# Shaping a nanobody against ribosome-binding factor A

Our starting design is a 112-residue nanobody, modelled with its CDRs and part of its framework against bacterial ribosome-binding factor A.

Target sequence: MSRQDKVAEAIRQEVSIIIHDKLKDPRVGFVTITNVEITHDLRFAKIFFSVLGNEEAYTKTKLALDSSLGFIRKLTAQRLNLRFAPEIAFYEDRSSEYSVRIEEILNQIKEHNEQDEPKKSRRSDKKT

Starting binder: EVQLVESGGGLVQAGGSLRLSCVASGITISGKRMAWYRQPPGNERDWVATIAGGRTLYADSVKGRFTVSRDNAKNTLYLQMNSLEPEDTATYYCWDNRNKIWGQGTLVTVSS

Predicted starting complex, target first:
């Protein structure tokens, strides 16, 4: 795993915690940080997010995240002990919404879908 | 253990009012970002309202009719729903963004 990959994953985890714990803006919806891409020189990070809900939820969340860029950038760099805080930008990731729609179509055709993947293996109580 | 319990749902005529409650345990809700979502029959959950740090925000479909509030002493989040319409029929859920948990939901049915 490259240094870029390790830093990107650390940013993903830390930004998620900051959004959930520190942002008090009511425009922030149910956000999942789905991916982070960072440049080789570690100076710019694209942060991808998805939001539960409709287009209104996405629009309001994007506005809130964009208005909090400086706060999130500073706190992320502090928590990760980065010498320089990378510039960050937030991008909507609607791929999970697309995947759900495709699953609905496939379920209508197959009728025997036994679940799979992402999910749902019940990890509830015993997953090793 | 963090737990959210919604109540106050029921059958009401169009134009009527209901007040939903969400009692939290295992966390203190004061100052935290809390939200209401609803799931109409056969549809996905949609955002309704959020309260954070004394500020509130509403989905356009409920703005002016619904009010979110909280009582810190009772550790309870409220949703006051006025001028209810049949399209407000749904199971309503309280959401704690930090712990990523839902309550069990309370059903609201608005008859025409």
């Amino acid at each position: 795993m490259s240094r870029q990959d390790k830093v990107a994953e650390a940013i993903r985890q830390e930004v998620s915690i900051i959004i959930h714990d520190k942002l008090k803006d009511p425009r922030v919806g149910f956000v999942t940080i789905t991916n982070v891409e960072i440049t080789h020189d570690l100076r710019f990070a694209k942060i991808f997010f998805s939001v539960l809900g409709n287009e209104e939820a996405y629009t309001k969340t994007k506005l809130a995240l964009d208005s909090s860029l400086g706060f999130i950038r500073k706190l992320t760099a502090q928590r990760l002990n980065l010498r320089f805080a990378p510039e960050i930008a937030f991008y909507e990731d609607r791929s999970s919404e697309y995947s759900v729609r495709i699953e609905e179509i496939l379920n209508q055709i197959k009728e025997h879908n036994e679940q799979d993947e992402p999910k749902k293996s019940r990890r509830s109580d015993k997953k090793t | 253990e963090v737990q959210l319990v919604e109540s106050g749902g029921g059958l009401v005529q169009a134009g009527g009012s209901l007040r939903l409650s969400c009692v939290a345990s295992g966390i203190t809700i004061s100052g935290k970002r809390m939200a209401w979502y609803r799931q109409p029959p056969g549809n996905e959950r949609d955002w309704v309202a959020t309260i954070a740090g004394g500020r509130t925000l509403y989905a356009d479909s409920v703005k002016g009719r619904f009010t979110v509030s909280r009582d810190n002493a009772k550790n309870t989040l409220y949703l006051q729903m006025n001028s209810l319409e049949p399209e407000d029929t749904a199971t309503y859920y309280c959401w704690d963004n930090r712990n990523k948990i839902w309550g069990q939901g309370t059903l609201v049915t608005v008859s025409s």

The structures and binding changes here are a model's predictions, not observations. Numbering runs sequentially along each chain, without an antibody scheme.

The binder's CDR2 gathers around target P26 in a loop, while R33 in CDR1 hydrogen-bonds to the backbone of target I19 and L23. Binder Y37, W95 and W102 meet a hydrophobic patch formed by target F30 and L52, and binder W47 rests on helical target residues E56 and K60. Each mutant is made from, and compared with, the best binder so far, the working design.

## T50→N and L57→A

Problem: Would T50→N and L57→A, both in CDR2, strengthen the binder's grip?

Solution: Yes, predicted binding strengthens, and both mutations enter the working design. T50 only rests against target P26, whereas N50 hydrogen-bonds to the backbone of target P26 and V28. The smaller binder A57 keeps target P26 and R27 but gives up K60. The pose shifts, and binder R33 now bonds to the backbone of target L23, D25 and V28. An amide plausibly suits this exposed backbone, though neither mutation is tested alone.

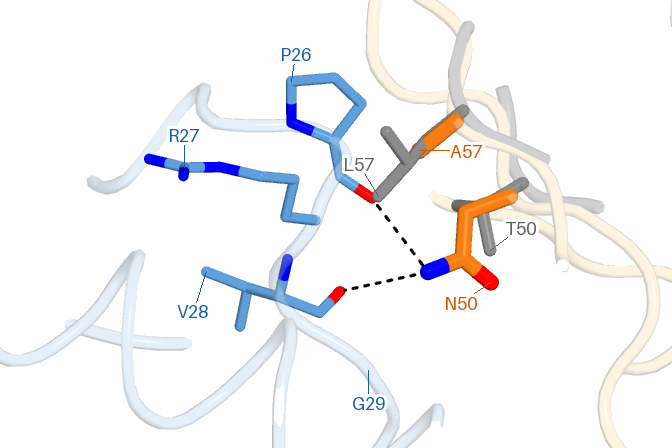
T50→N and L57→A near target P26, R27 and V28, with the old binder overlaid on the new pose, old side chains gray, new ones orange and target residues blue. The close-ups each come from a single predicted structure, whose polar contacts are dashed; a bond that most other predictions lack is treated as absent in the text.

## G26→Q and R33→M

Problem: Say we engineer G26→Q and R33→M into CDR1. Gain, loss, or no real change?

Solution: A large predicted loss, with no reliable pose. Binder G26 has no steady contact to lose, but methionine cannot donate R33's hydrogen bonds to the target loop. That is the likelier cause, though replacing a flexible glycine may contribute.

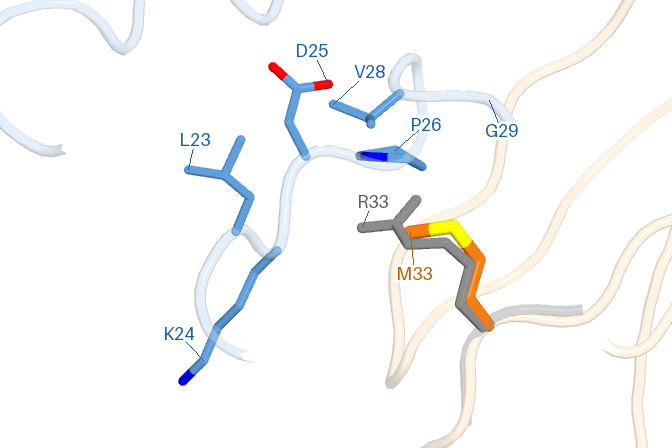
R33→M overlaid on the earlier pose, near target L23, D25 and V28.

## N50→V and I101→V

Problem: With N50→V in CDR2 and I101→V in CDR3, is binding tightened or loosened?

Solution: Greatly loosened, by the look of the model, which cannot place the binder with confidence. Valine has no polar group to replace N50's bonds to the target backbone. Binder I101 makes no lasting contact, so suspicion falls mainly on position 50.

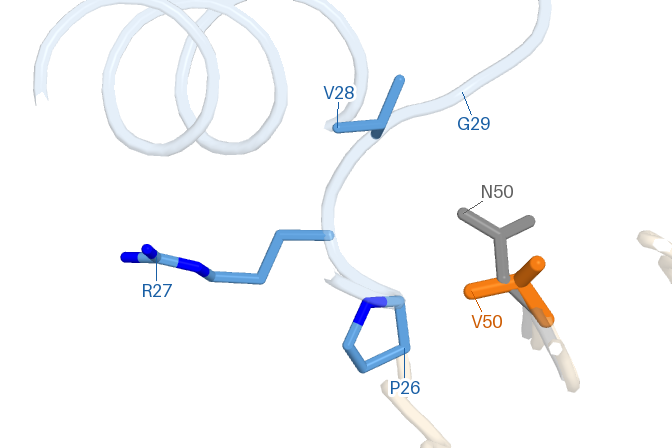
N50→V overlaid on the earlier pose, near target P26 and V28.

## R33→P and A52→P

Problem: Would R33→P in CDR1 and A52→P in CDR2 strengthen the grip?

Solution: No, the predicted grip is far weaker, and no dependable pose emerges. Proline cannot supply R33's hydrogen bonds, and it constrains the backbone where binder A52 meets target P26. Either could be responsible.

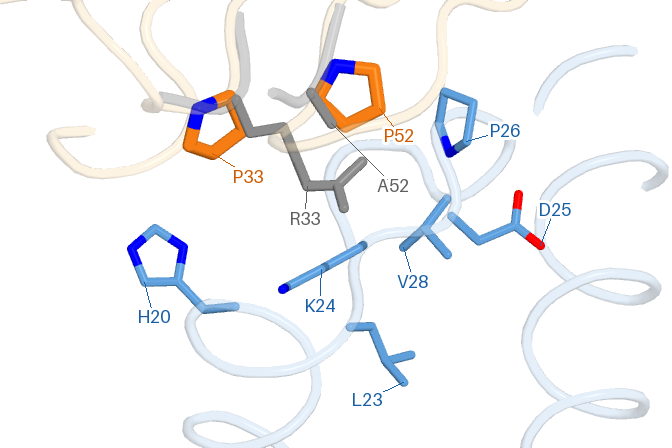
R33→P and A52→P overlaid on the earlier pose, near target L23, D25, P26 and V28.

## A52→V

Problem: Suppose we make A52→V alone in CDR2. Gain, loss, or no real change?

Solution: A large predicted gain, so binder V52 joins the working design. Alanine touches only target P26, while valine reaches K24 as well. The pose adjusts, and binder R55 also settles against target K24. The added methyl groups probably fill space between the proline ring and the lysine's hydrocarbon stem.

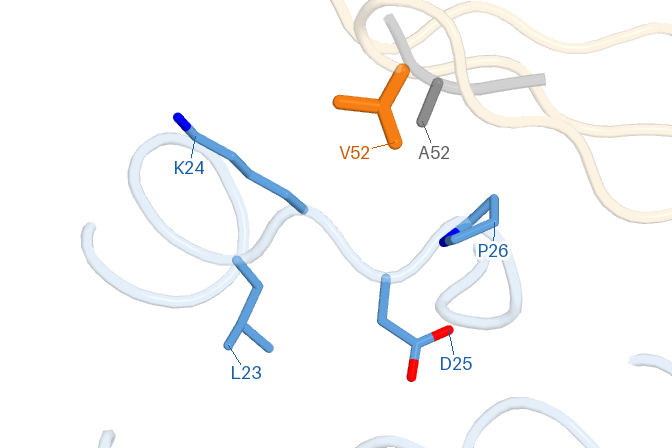
A52→V beside target K24 and P26.

## W95→Y

Problem: With W95→Y in CDR3, is binding tightened or loosened?

Solution: Loosened, according to the prediction. Tryptophan spans target F30 and L52, while tyrosine keeps only F30. The smaller ring seems unable to cover the whole hydrophobic patch.

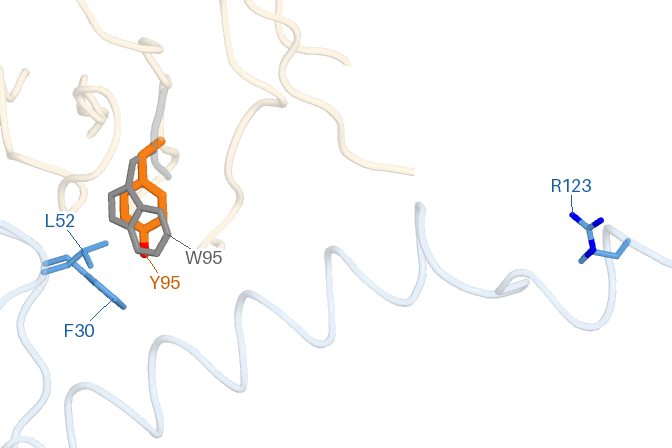
W95→Y near target F30 and L52.

## N50→D and I101→R

Problem: Would N50→D in CDR2 and I101→R in CDR3 strengthen the grip?

Solution: No, predicted binding is much weaker, with no trustworthy pose. Aspartate resembles asparagine in shape but cannot donate hydrogen bonds, and its charge would be unwelcome beside the target's backbone carbonyls. The new charge at binder position 101, which had no steady contact, may also matter.

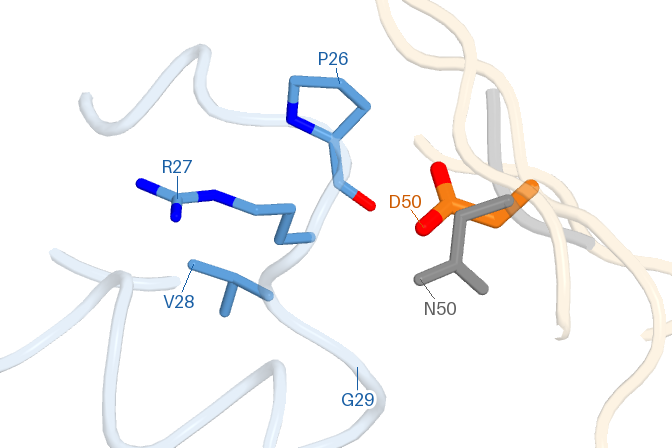
N50→D overlaid on the earlier pose, near target P26 and V28.

## R98→I

Problem: Say we put R98→I into CDR3. Gain, loss, or no real change?

Solution: No real change is predicted, and the working design keeps R98. Arginine leans on target H20 and forms a salt bridge with target D21, while isoleucine holds neither. Perhaps water competes so well for these charges that the bridge is worth little.

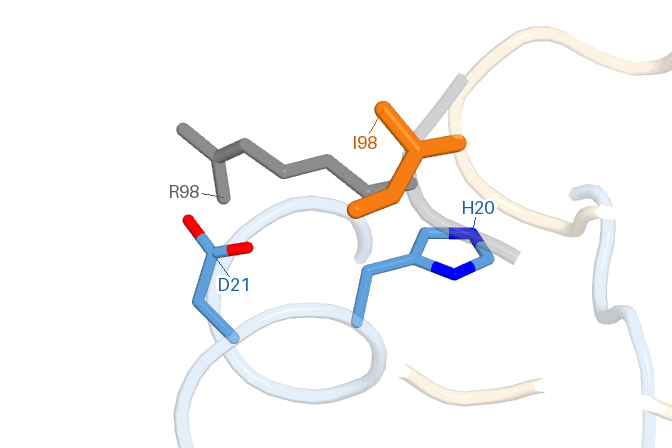
R98→I near target H20 and D21.

## R33→A and I101→V

Problem: With R33→A in CDR1 and I101→V in CDR3, is binding tightened or loosened?

Solution: Sharply loosened, the model suggests, and it finds no convincing pose. Alanine has neither the reach nor the donors to bond with target L23, D25 and V28. That seems more important than trimming binder I101, which has no stable target partner.

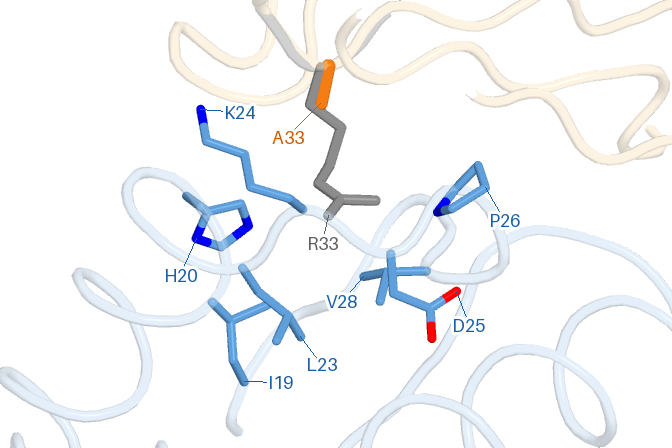
R33→A near target L23, D25 and V28.

## N50→T and K100→E

Problem: Would N50→T in CDR2 and K100→E in CDR3 strengthen the grip?

Solution: No, the computed grip weakens greatly. Threonine touches target P26 without N50's backbone bonds, while glutamate touches target F30 as lysine does. The pose shifts, with binder W47 losing target E56 and A57, and binder R55 no longer resting on target K24. Threonine is probably too short to bond here, though the charge reversal could share the blame.

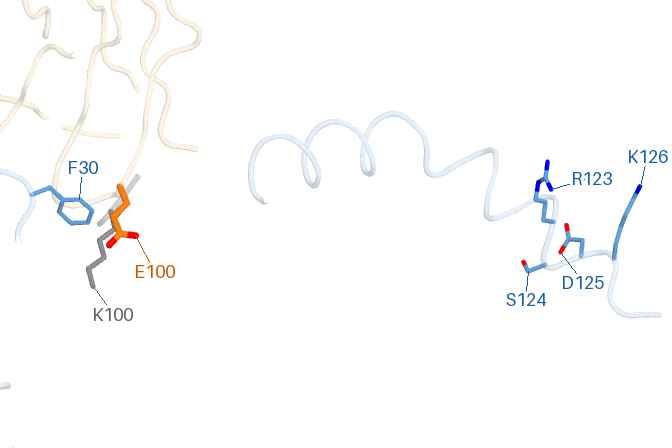
K100→E near target F30 and R123 to K126.

## A57→G and N97→L

Problem: Suppose we introduce A57→G in CDR2 and N97→L in CDR3. Gain, loss, or no real change?

Solution: A large computed loss. Binder A57 sits against target P26 and R27, but glycine only grazes P26. Leucine keeps N97's contact with target F30. As the pose moves, binder W47 loses target A57, R55 its bond to target K24, and W102 its hold on target L52. Glycine may leave CDR2 underpacked, but leucine's part cannot be separated.

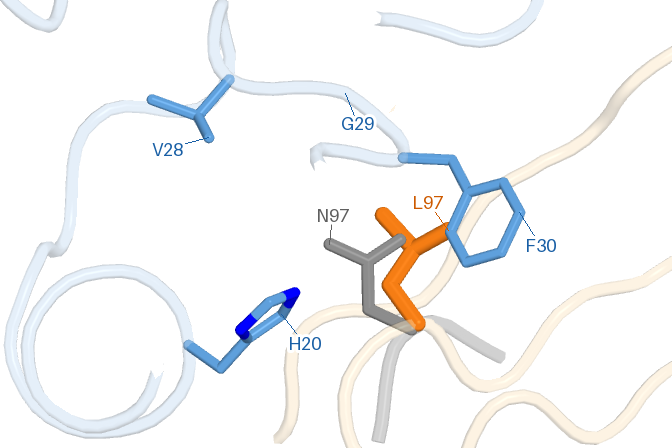
N97→L near target G29 and F30.

## R55→V and A59→W

Problem: With R55→V and A59→W in CDR2, is binding tightened or loosened?

Solution: Loosened, going by the model. Valine keeps target P26 but loses R55's packing and backbone bond at target K24, and binder V52 slips off P26. Tryptophan packs against and hydrogen-bonds to target E56, which alanine scarcely reaches. That addition apparently fails to repay the losses at the loop.

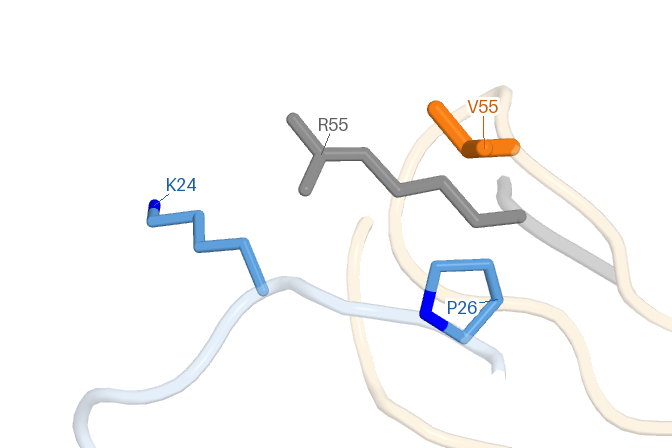
R55→V near target K24 and P26.

## W95→Y and N97→Y

Problem: Would W95→Y together with N97→Y in CDR3 strengthen the grip?

Solution: No, binding is predicted to weaken severely. Y95 again loses target L52, although Y97 adds target G29 to asparagine's contact with F30. In the shifted pose, binder W102 gains target F30, but Y37 loses its bond to target L52 and W47 leaves target E56 and A57. Crowding rings around F30 may pull the framework out of place.

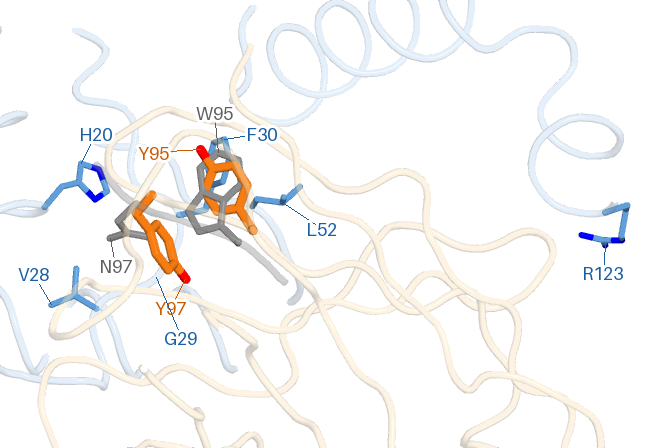
W95→Y and N97→Y near target G29, F30 and L52.

## T56→N and Y58→R

Problem: Say we build T56→N and Y58→R into CDR2. Gain, loss, or no real change?

Solution: No real change in predicted binding, so neither is kept. The pose shifts, but before and after, binder position 56 only brushes target P26, and position 58 only brushes target E56 and K60. Such glancing contacts probably tolerate varied chemistry.

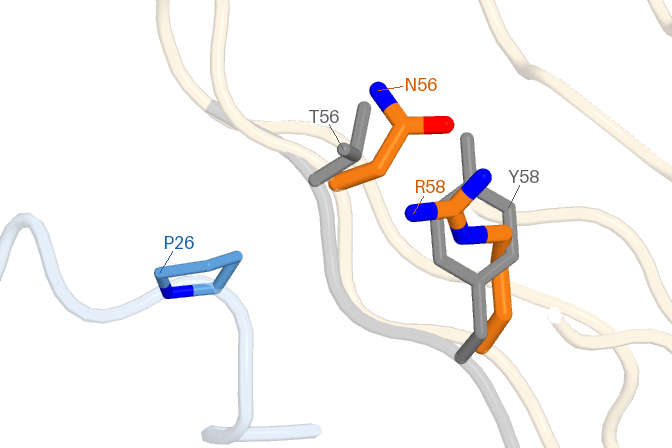
T56→N and Y58→R with target P26.

## R33→H and R55→L

Problem: With R33→H in CDR1 and R55→L in CDR2, is binding tightened or loosened?

Solution: Much looser in the prediction, with no credible pose. Histidine can donate hydrogen bonds but likely lacks R33's reach to the target loop. Leucine cannot make R55's bond to the backbone of target K24, so both mutations may hurt.

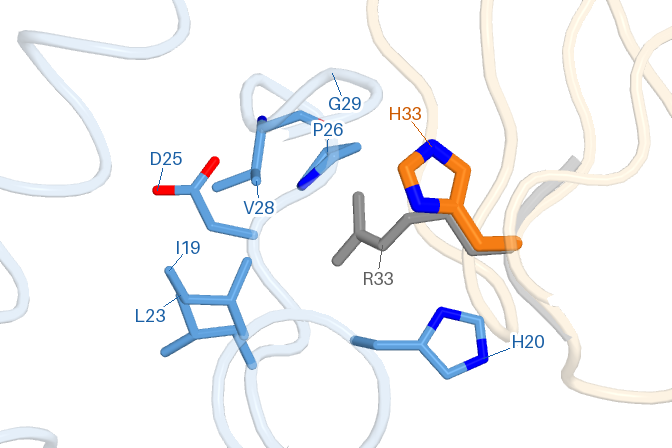
R33→H overlaid on the earlier pose, near target L23, D25 and V28.

## N50→M and A57→E

Problem: Would N50→M and A57→E in CDR2 strengthen the grip?

Solution: No, the modelled grip is far weaker. Methionine trades N50's backbone bonds for simple contact with target P26. Glutamate keeps alanine's contacts with target P26 and R27 and adds a salt bridge to target K60. The pose shifts, and binder K100 leaves target F30. The bridge seemingly cannot make up for the lost bonds.

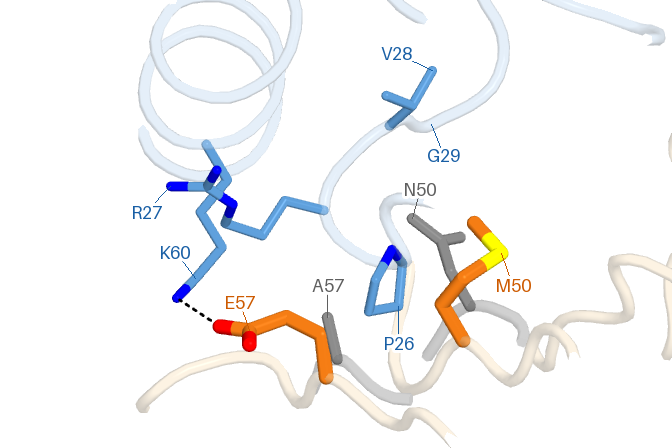
N50→M and A57→E near target P26, R27, V28 and K60.

## K100→T and I101→S

Problem: Suppose we engineer K100→T and I101→S into CDR3. Gain, loss, or no real change?

Solution: A predicted gain, and both enter the working design. Threonine gives up lysine's contact with target F30, and position 101 has no steady partner before or after. The pose shifts so that binder R33 and A35 meet target F30, while R55 stops packing against target K24. The mutated residues' own contacts do not explain the gain, though smaller side chains may let the binder settle differently.

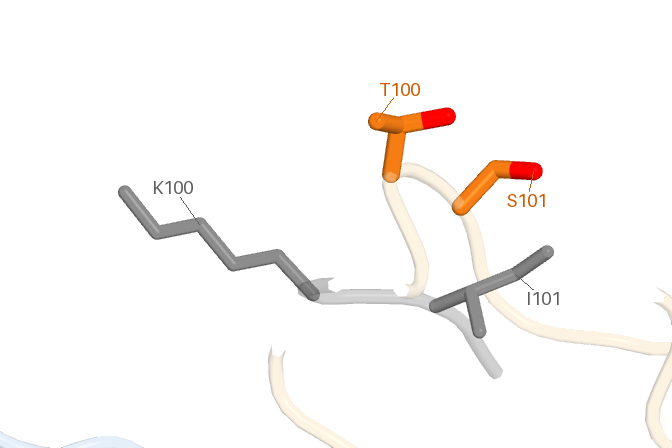
K100→T and I101→S, with the old binder overlaid on the new pose and no target residue close enough to draw.

## Y58→F

Problem: With Y58→F in CDR2, is binding tightened or loosened?

Solution: Seemingly neither, by the prediction, so Y58 stays. Both residues hydrogen-bond to target K60 through their own backbone, which presumably makes the tyrosine hydroxyl dispensable.

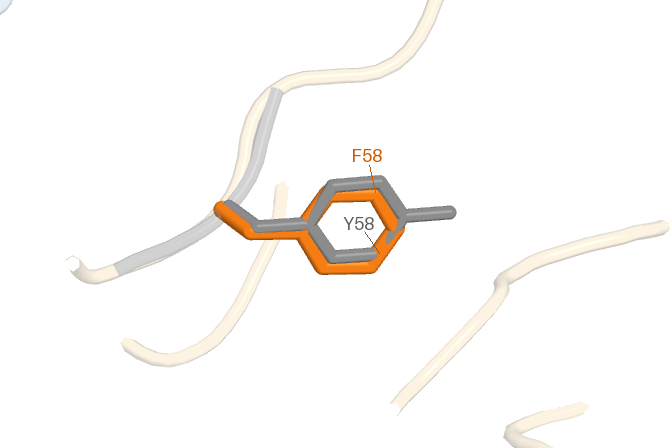
Y58→F, with the old binder overlaid on the new pose and no target residue close enough to draw.

## What this target wants from a binder

The best design carries T50→N, A52→V, L57→A, K100→T and I101→S. It is predicted to bind far better than the start, with a confidently modelled interface.

Final binder: EVQLVESGGGLVQAGGSLRLSCVASGITISGKRMAWYRQPPGNERDWVANIVGGRTAYADSVKGRFTVSRDNAKNTLYLQMNSLEPEDTATYYCWDNRNTSWGQGTLVTVSS

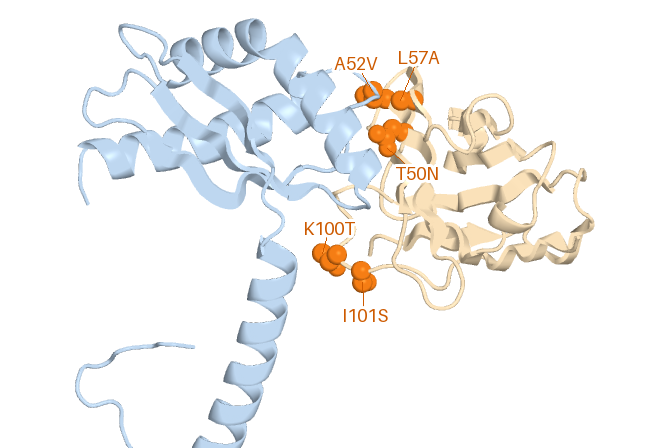
The final complex, with the target pale blue, the binder pale orange and side chains that differ from the start as orange spheres.

The predictions favor hydrogen-bond donors that reach the target's backbone from L23 to V28, supplied by binder R33 and N50. Every mutant that replaces either fares far worse, although each carries a second mutation. Around target K24 and P26 they favor compact hydrophobic packing, most clearly from binder V52, with A57 and R55 alongside. Target F30 and L52 appear to want the broad ring of binder W95, supported by Y37 and W102, while binder W47 covers the target helix at E56, A57 and K60.

Small polar residues at binder positions 100 and 101 are favored as a pair, and positions 56, 58 and 98 tolerate the changes tried. The predictions argue against shrinking W95, against glycine at 57 together with leucine at 97, and against giving up bonds to the target loop's backbone in exchange for new contacts on its helix.